Designing a minibinder against 4-oxalocrotonate tautomerase

This site on 4-oxalocrotonate tautomerase mixes nonpolar side chains with histidines and charged groups, spread over helices and loops. A binder has to cover the greasy surface without stranding polar groups away from water or a partner.

The target sequence is: MPMIKARYTRPQNTADPKLEVAALLSRLTAETLHKDPAVTAVLVESADPADWIIAGSSVAEQKVATFYVEVSITDHTNIKDETTEWVRRVYEEMNRLLGPVHEASYVLVHAVDGDAYGYGGQTQNQRWARKHV

The starting binder, a helical protein of 70 residues, is: SLSIEEKIEKLIEQIREHRRLFKLAQEKAKTPEEDKKVAKLFKKMEKAFDDGSNQERIQETFKEYREFIN

In silico complex, binder last:
């Protein structure tokens, strides 16, 4: 099931929306990638906008937010229309939450071999096979 | 009849084979219509596994993948 790493620029005038980011991304994996929220993990990490450089200047200086969202999923469990929708929706909804965001805010999908990825001490292929006996 | 552990090993082999065929089918597809056919094969295999790992349907779907790829 998905492991999400969410880095974004810390808002300067409002509370850090870490729980809101985690809830948003968990919901989006369920809606677009059809993943089970009960085993979705989100690591949230806000960063100082002065430390985030795009096109040679900080996003603090540019007065925009930004983010880098990675999801790890088991390869062969999604078709490309589903991952395309995930990429689109994450950008759109993070912009709504943090906005305005820089266009160079990245969404990455790691489609990982089911023998090389797992949780609870089992690979994803082992977990899938046990569920399908 | 197979033990539970033997069934698990067989299913792991089958999902590895499905991933291999799915990747080849995606590489073969050149048109939106072919992309839709590959998506249908993916969903058909998903249903076969969800139907108690129905071996006849799994093998039929492998055959359809191989026909699409060739």
């Amino acid at each position: 099931m998905p492991m999400i790493k969410a880095r974004y620029t810390r808002p300067q005038n409002t509370a850090d929306p870490k729980l809101e980011v985690a809830a948003l991304l968990s919901r989006l994996t369920a809606e677009t990638l059809h993943k089970d929220p009960a085993v979705t993990a989100v690591l949230v990490e806000s960063a100082d906008p002065a430390d985030w450089i795009i096109a040679g200047s900080s996003v603090a200086e540019q007065k925009v937010a930004t983010f880098y969202v990675e999801v790890s999923i088991t390869d062969h469990t999604n078709i490309k229309d589903e991952t395309t929708e995930w990429v689109r929706r994450v950008y759109e909804e993070m912009n709504r939450l943090l906005g305005p965001v820089h266009e160079a805010s990245y969404v990455l999908v790691h489609a990982v071999d089911g023998d090389a990825y797992g949780y609870g001490g089992q690979t994803q292929n082992q977990r899938w096979a046990r569920k399908h006996v | 009849s197979l033990s539970i552990e033997e069934k698990i090993e067989k299913l792991i082999e089958q999902i590895r084979e499905h991933r291999r065929l799915f990747k080849l089918a995606q590489e073969k597809a050149k048109t939106p219509e072919e992309d839709k056919k590959v998506a249908k094969l993916f969903k058909k295999m998903e249903k076969a596994f969800d139907d108690g790992s129905n071996q006849e349907r799994i093998q039929e779907t492998f055959k359809e993948y191989r026909e699409f790829i060739n």

All structures and effects on binding here come from a structure prediction model, so they are presumably sensible estimates but are not measurements. Mutations are always in the binder, and each variant is compared with the parent sequence, meaning the best design up to that point.

1. What do K7S and I15M, both in helix 1, do together? They are predicted to weaken binding. S7 only grazes target V133, where K7 packs, and M15 keeps target W128 but trades H76 for N125. Binder L11 also loses target W128 and A129, which suggests that the helix sits less snugly. Neither mutation is kept.

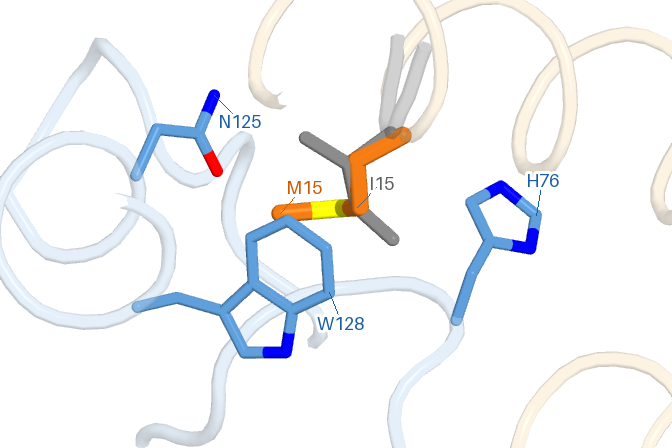
I15M is shown with the old side chain in gray, the new one in orange, and target H76, N125 and W128 in blue. Each close-up shows one of several predicted models, with close polar atoms joined by dashes; the text counts only contacts that most of the models share.

2. How does the binder fare with K7R and L11R? Predicted binding is weaker, and the starting design stays. The variant cannot be placed reliably, so its contacts are unknown. In the parent sequence, K7 touches target V133 and L11 lies against W128, A129, H132 and V133, a largely nonpolar patch that probably suits a charged arginine poorly.

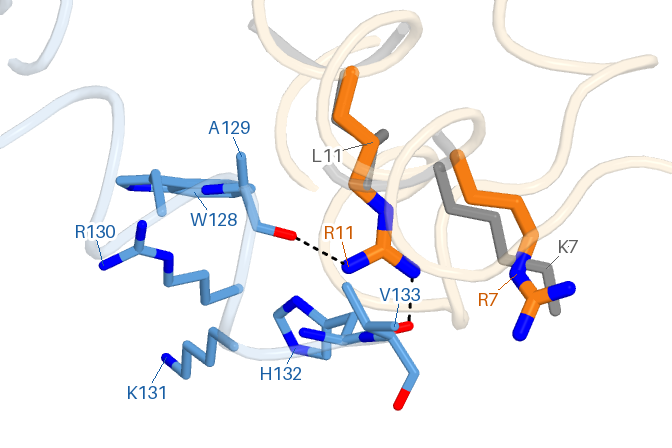
L11R and K7R are shown with target residues W128 through V133.

3. What follows from R19N in helix 1 and K43Y in helix 2? The pair is predicted to improve binding. N19 stays against target H76, giving up the arginine's contact with D75 and salt bridge to D113. Y43 replaces a salt bridge to target E82 with a hydrogen bond and adds packing on I79. The ring may be worth more than the lost charge pairs, though neither mutation is tested alone. Both enter the parent sequence.

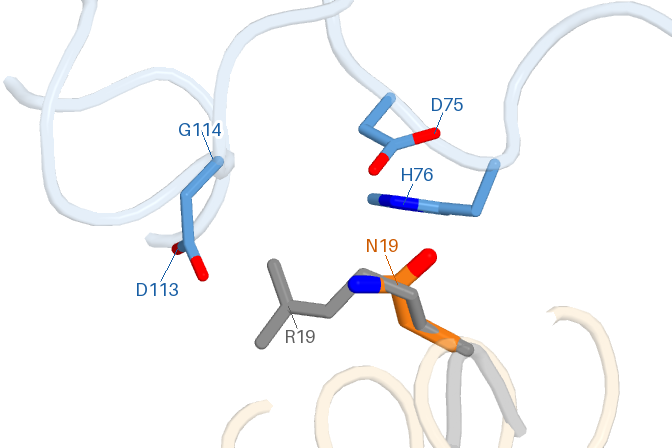
R19N is shown with target D75, H76, D113 and G114.

4. What is the effect of I4R, I8K and F49A? Predicted binding is far weaker, and all three are dropped. No dependable pose emerges. In the parent sequence, I4 touches target V133, I8 touches R130 and V133, and F49 in helix 2 rests on W128. Adding charges while removing the ring plausibly strips away too much nonpolar packing.

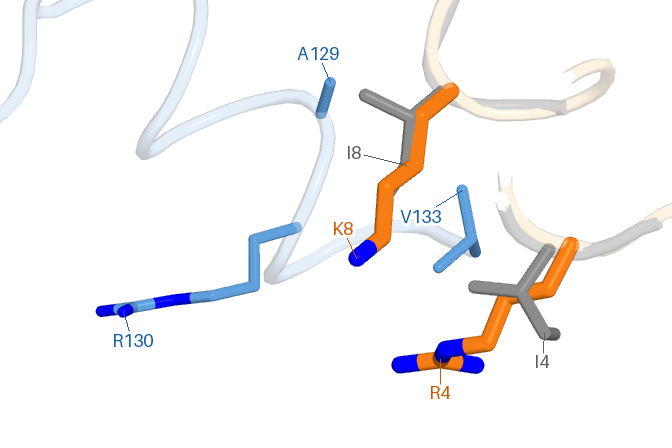
I8K and I4R are shown with target A129, R130 and V133.

5. How do R16W in helix 1 and A39I in helix 2 perform? They are predicted to impair binding and are set aside. I39 packs on target I79, which alanine hardly reaches, but W16 exchanges the salt bridge to target D115 for a hydrogen bond. Binder K7 gains target V133, while binder L11, I15 and F22 lose W128, H76 and I79, respectively. The added bulk may displace existing contacts.

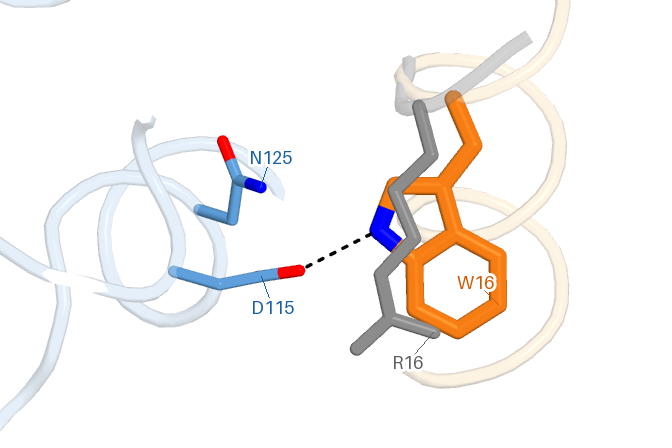
R16W is shown with target D115 and N125.

6. What happens with the leucine substitutions I15L and F49L? Predicted binding is weaker, so the parent sequence stands. L15 keeps target W128 and shifts from H76 to N125, and L49 still touches W128. Leucine may cover that tryptophan less well than a flat aromatic ring does, but this variant cannot separate the two mutations.

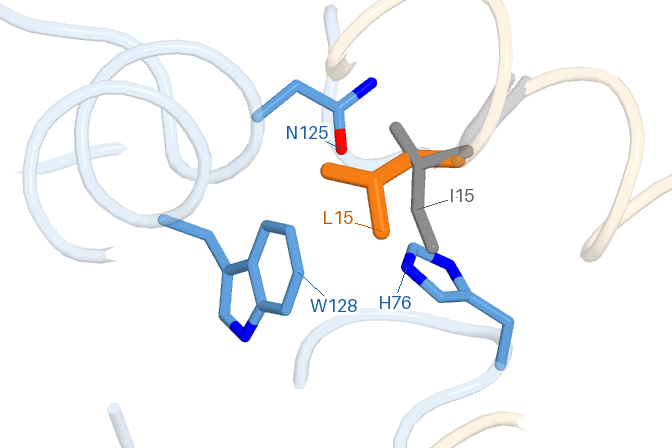
I15L is shown with target H76, N125 and W128.

7. What comes of combining R16E, D35P and F49Y? The combination is predicted to weaken binding and is not kept. E16 puts a negative charge beside target D115, where arginine forms a salt bridge. P35 loses the salt bridge to target K80 and may strain helix 2. Y49 reaches target H132 as well as W128, but binder D50 loses its hydrogen bond to H132. Charge repulsion is one likely cost among several.

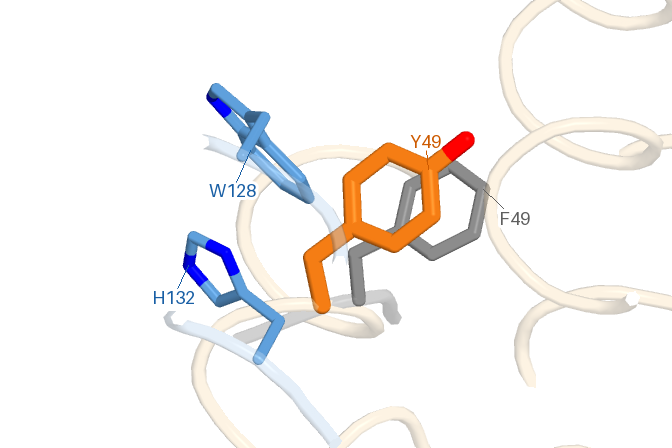
F49Y is shown with target W128 and H132.

8. How do L11M in helix 1 and S53N in a loop affect the design? They are predicted to impair binding, and both are discarded. M11 retains target W128, A129 and H132 but loses V133. N53 hydrogen bonds to the backbone of target H132, just as serine does. The lost valine contact may matter, but the contacts otherwise explain little.

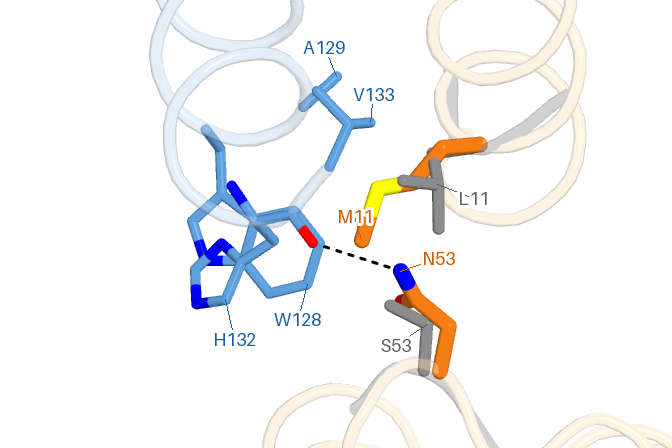
L11M and S53N are shown with target W128, A129, H132 and V133.

9. What do I8M and F42Y do? Predicted binding is much weaker, and neither is retained. The variant has no trustworthy placement. In the parent sequence, I8 lies by target V133, and F42 in helix 2 fits against the target loop at T77, N78 and I79. An added hydroxyl may be hard to accommodate there, although the flexible methionine could also contribute.

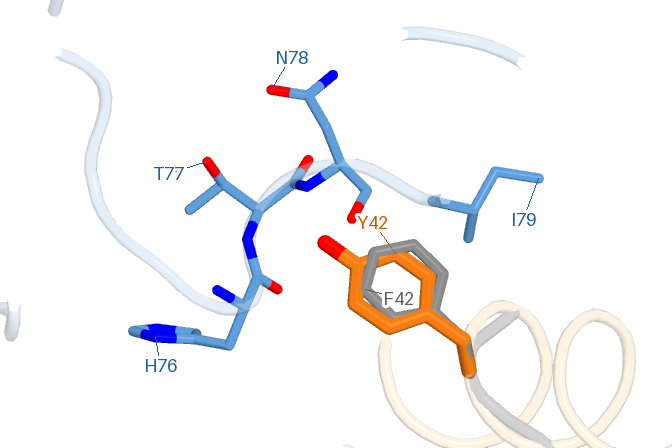
F42Y is shown with target H76, T77, N78 and I79, with the variant laid onto the earlier design's pose.

10. What results from I15L, R16K and Q26E, all in helix 1? Predicted binding is stronger, and all three join the parent sequence. L15 keeps target W128 but leaves H76, K16 preserves the salt bridge to target D115, and E26, like glutamine, only brushes target K80. Binder L11 and I12 even lose some packing, so the contacts do not explain the gain. Longer-range attraction between E26 and K80 is one possibility.

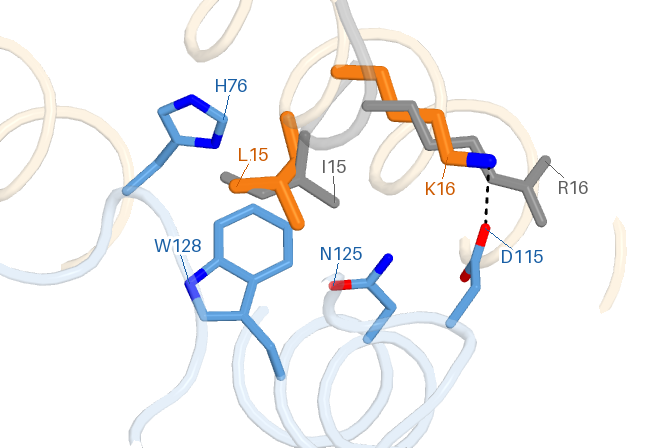
I15L and R16K are shown with target H76, D115, N125 and W128.

11. How does the design respond to I12L, F49W and E64Q? Predicted binding is about the same, and the parent sequence stays. L12 in helix 1 adds target N125 to its contact with A129. W49 spans target W128 and H132, but binder D50 loses its hydrogen bond to H132, so gains and losses may cancel. Position 64, in helix 3, makes no lasting target contact with either side chain.

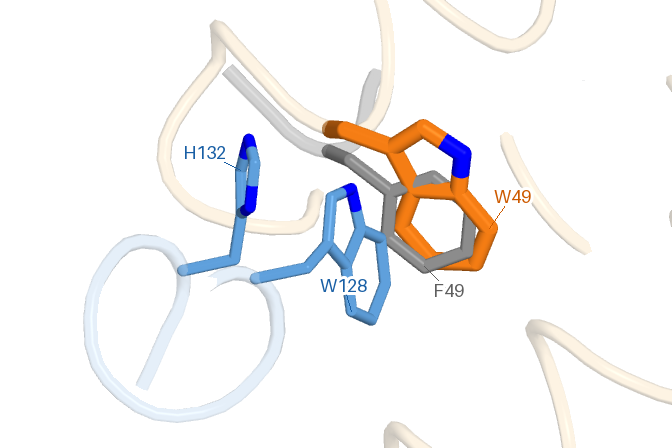
F49W is shown with target W128 and H132.

12. What about I12V and N19D? These mutations are predicted to weaken binding and are left behind. The shorter V12 only skims target N125 and A129, whereas isoleucine packs on A129. D19 touches target H76 as asparagine does, but brings a negative charge toward target D75 and D113. Either looser packing or repulsion could be responsible.

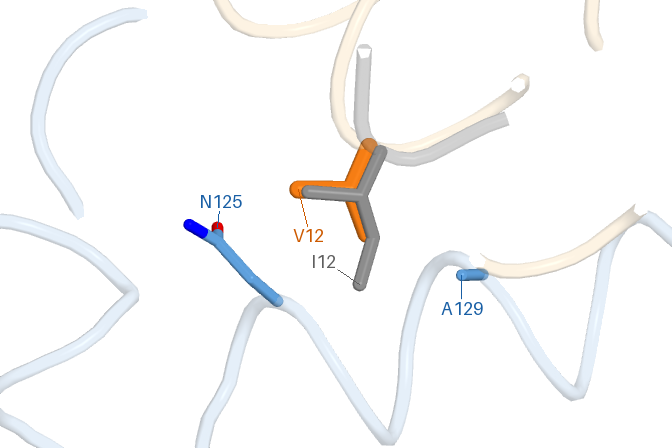
I12V is shown with target N125 and A129.

13. What happens when helix 2 takes F42Y, Y43R and F49D? Predicted binding is far weaker, and none is kept. Y42 hydrogen bonds to the backbone of target H76 and T77 but loses N78. R43 makes a salt bridge to target E82 and gives up I79. D49 sets a charge against target W128, and binder S53 loses its backbone hydrogen bond to H132. The new polar contacts seem a poor exchange for nonpolar packing.

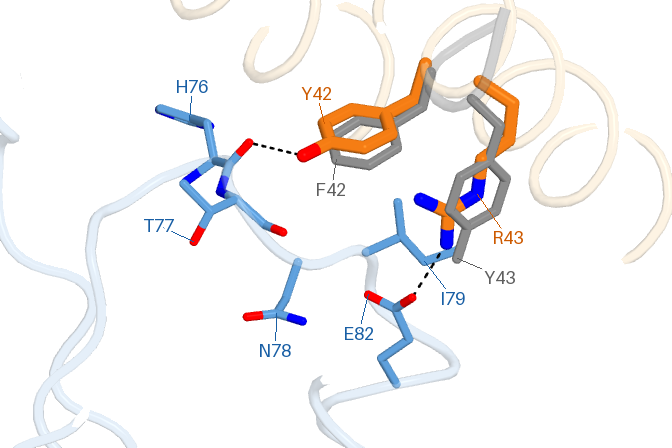
F42Y and Y43R are shown with target H76, T77, N78, I79 and E82.

14. How do I12L and F49W fare alongside K23S? This set is predicted to strengthen binding, and all three pass into the parent sequence. L12 and W49 repeat their contacts from variant 11, and binder D50 again loses its hydrogen bond. S23 in helix 1 now hydrogen bonds to target H76, which lysine scarcely touches. The comparison points to K23S as the useful difference, provided that E64Q is neutral in variant 11.

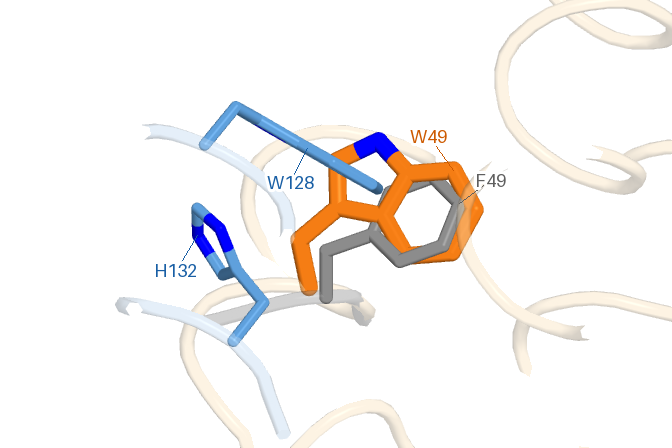
F49W is shown beside target W128 and H132.

15. What is the outcome of L12K, F42T and S53L? They are predicted to impair binding severely and are dropped. With no reliable pose, only the old contacts offer clues. Lysine brings a charge where L12 meets target N125 and A129, threonine removes the ring lying on target T77 through I79, and leucine lacks the hydroxyl that S53 can offer the backbone of target H132.

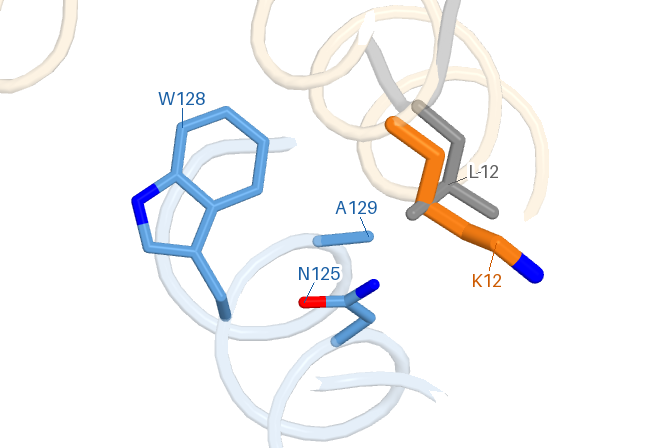
L12K is shown with target N125, W128 and A129, with the variant laid onto the earlier design's pose.

16. What do L15S, F42M and Y43P bring? Predicted binding is much weaker, so the parent sequence is unchanged. S15 still meets target W128, but with less nonpolar surface, and M42 trades target T77 for H76. P43 loses target I79 and E82 and may kink helix 2. Binder D50 regains its hydrogen bond to target H132, while binder F22 loses H76. Any of the mutations could contribute to the drop.

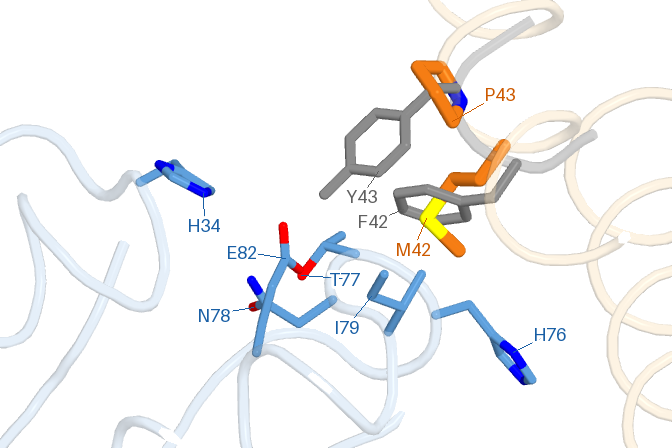
F42M and Y43P are shown with target H34, H76 through I79, and E82.

17. Where do D35N and the reversion W49F lead? Predicted binding is essentially unchanged, and neither is adopted. N35 loses the salt bridge to target K80. F49 covers target W128 and H132 as tryptophan does, binder D50 recovers its hydrogen bond to H132, and binder F42 gains target H76. These changes may offset one another, and either ring appears acceptable at position 49.

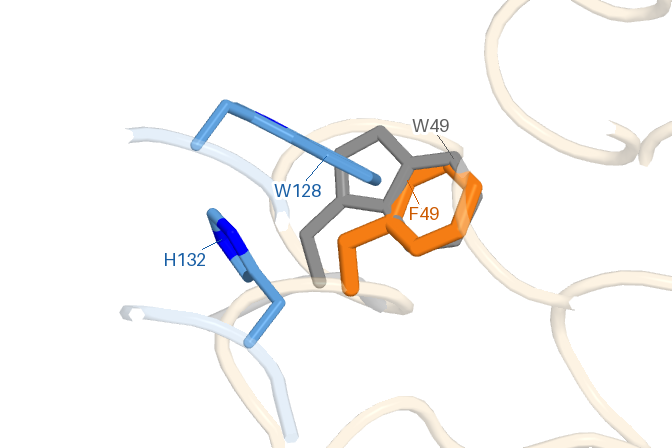
W49F is shown with target W128 and H132.

18. What if F22S and E26Y move an aromatic ring one turn along helix 1? The move is predicted to weaken binding and is not kept. F22 packs on target H76 and I79, whereas S22 hardly reaches H76. Y26 picks up I79, but binder S23 loses its hydrogen bond to H76. The new ring apparently replaces only part of what F22 supplies.

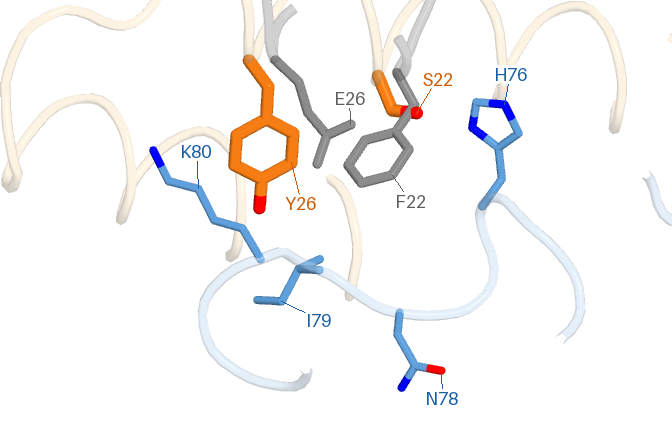
F22S and E26Y are shown with target H76, N78, I79 and K80.

The best design overall is variant 14, which carries I12L, I15L, R16K, R19N, K23S, Q26E, K43Y and F49W. Its predicted binding is far stronger than that of the starting binder, and its interface is modelled with confidence.

Its sequence is: SLSIEEKIEKLLEQLKEHNRLFSLAEEKAKTPEEDKKVAKLFYKMEKAWDDGSNQERIQETFKEYREFIN

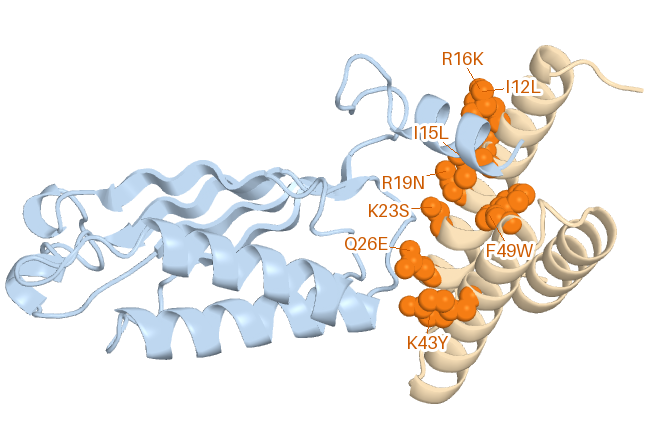
The whole final complex is shown with the target in pale blue, the binder in pale orange, and side chains that differ from the start as orange spheres.

The predictions favor a binder that covers two patches with nonpolar side chains. On the first, target N125, W128, A129, H132 and V133, they favor aliphatic residues at binder positions 8, 11, 12 and 15, with phenylalanine or tryptophan at 49. Binder K7 adds packing on V133, and S53 hydrogen bonds to the backbone of H132. On the second, the target loop from H76 to I79, they favor the rings of binder F22, F42 and Y43, the last also bonding to target E82. Small, neutral polar residues at binder positions 19 and 23 appear to suit target H76. At the edges, a positive residue at binder position 16 complements target D115, while the salt bridge from binder D35 to target K80 seems dispensable.

Because the mutations come in groups, lessons about single positions remain inferences. With that caution, the predictions argue against charges at binder positions 8, 11, 12 and 49, acids at 16 and 19, proline in helix 2, and shrinking the side chains that cover either patch. Above all they favor keeping binder F42, since every variant that replaces it, even with tyrosine, has far weaker predicted binding.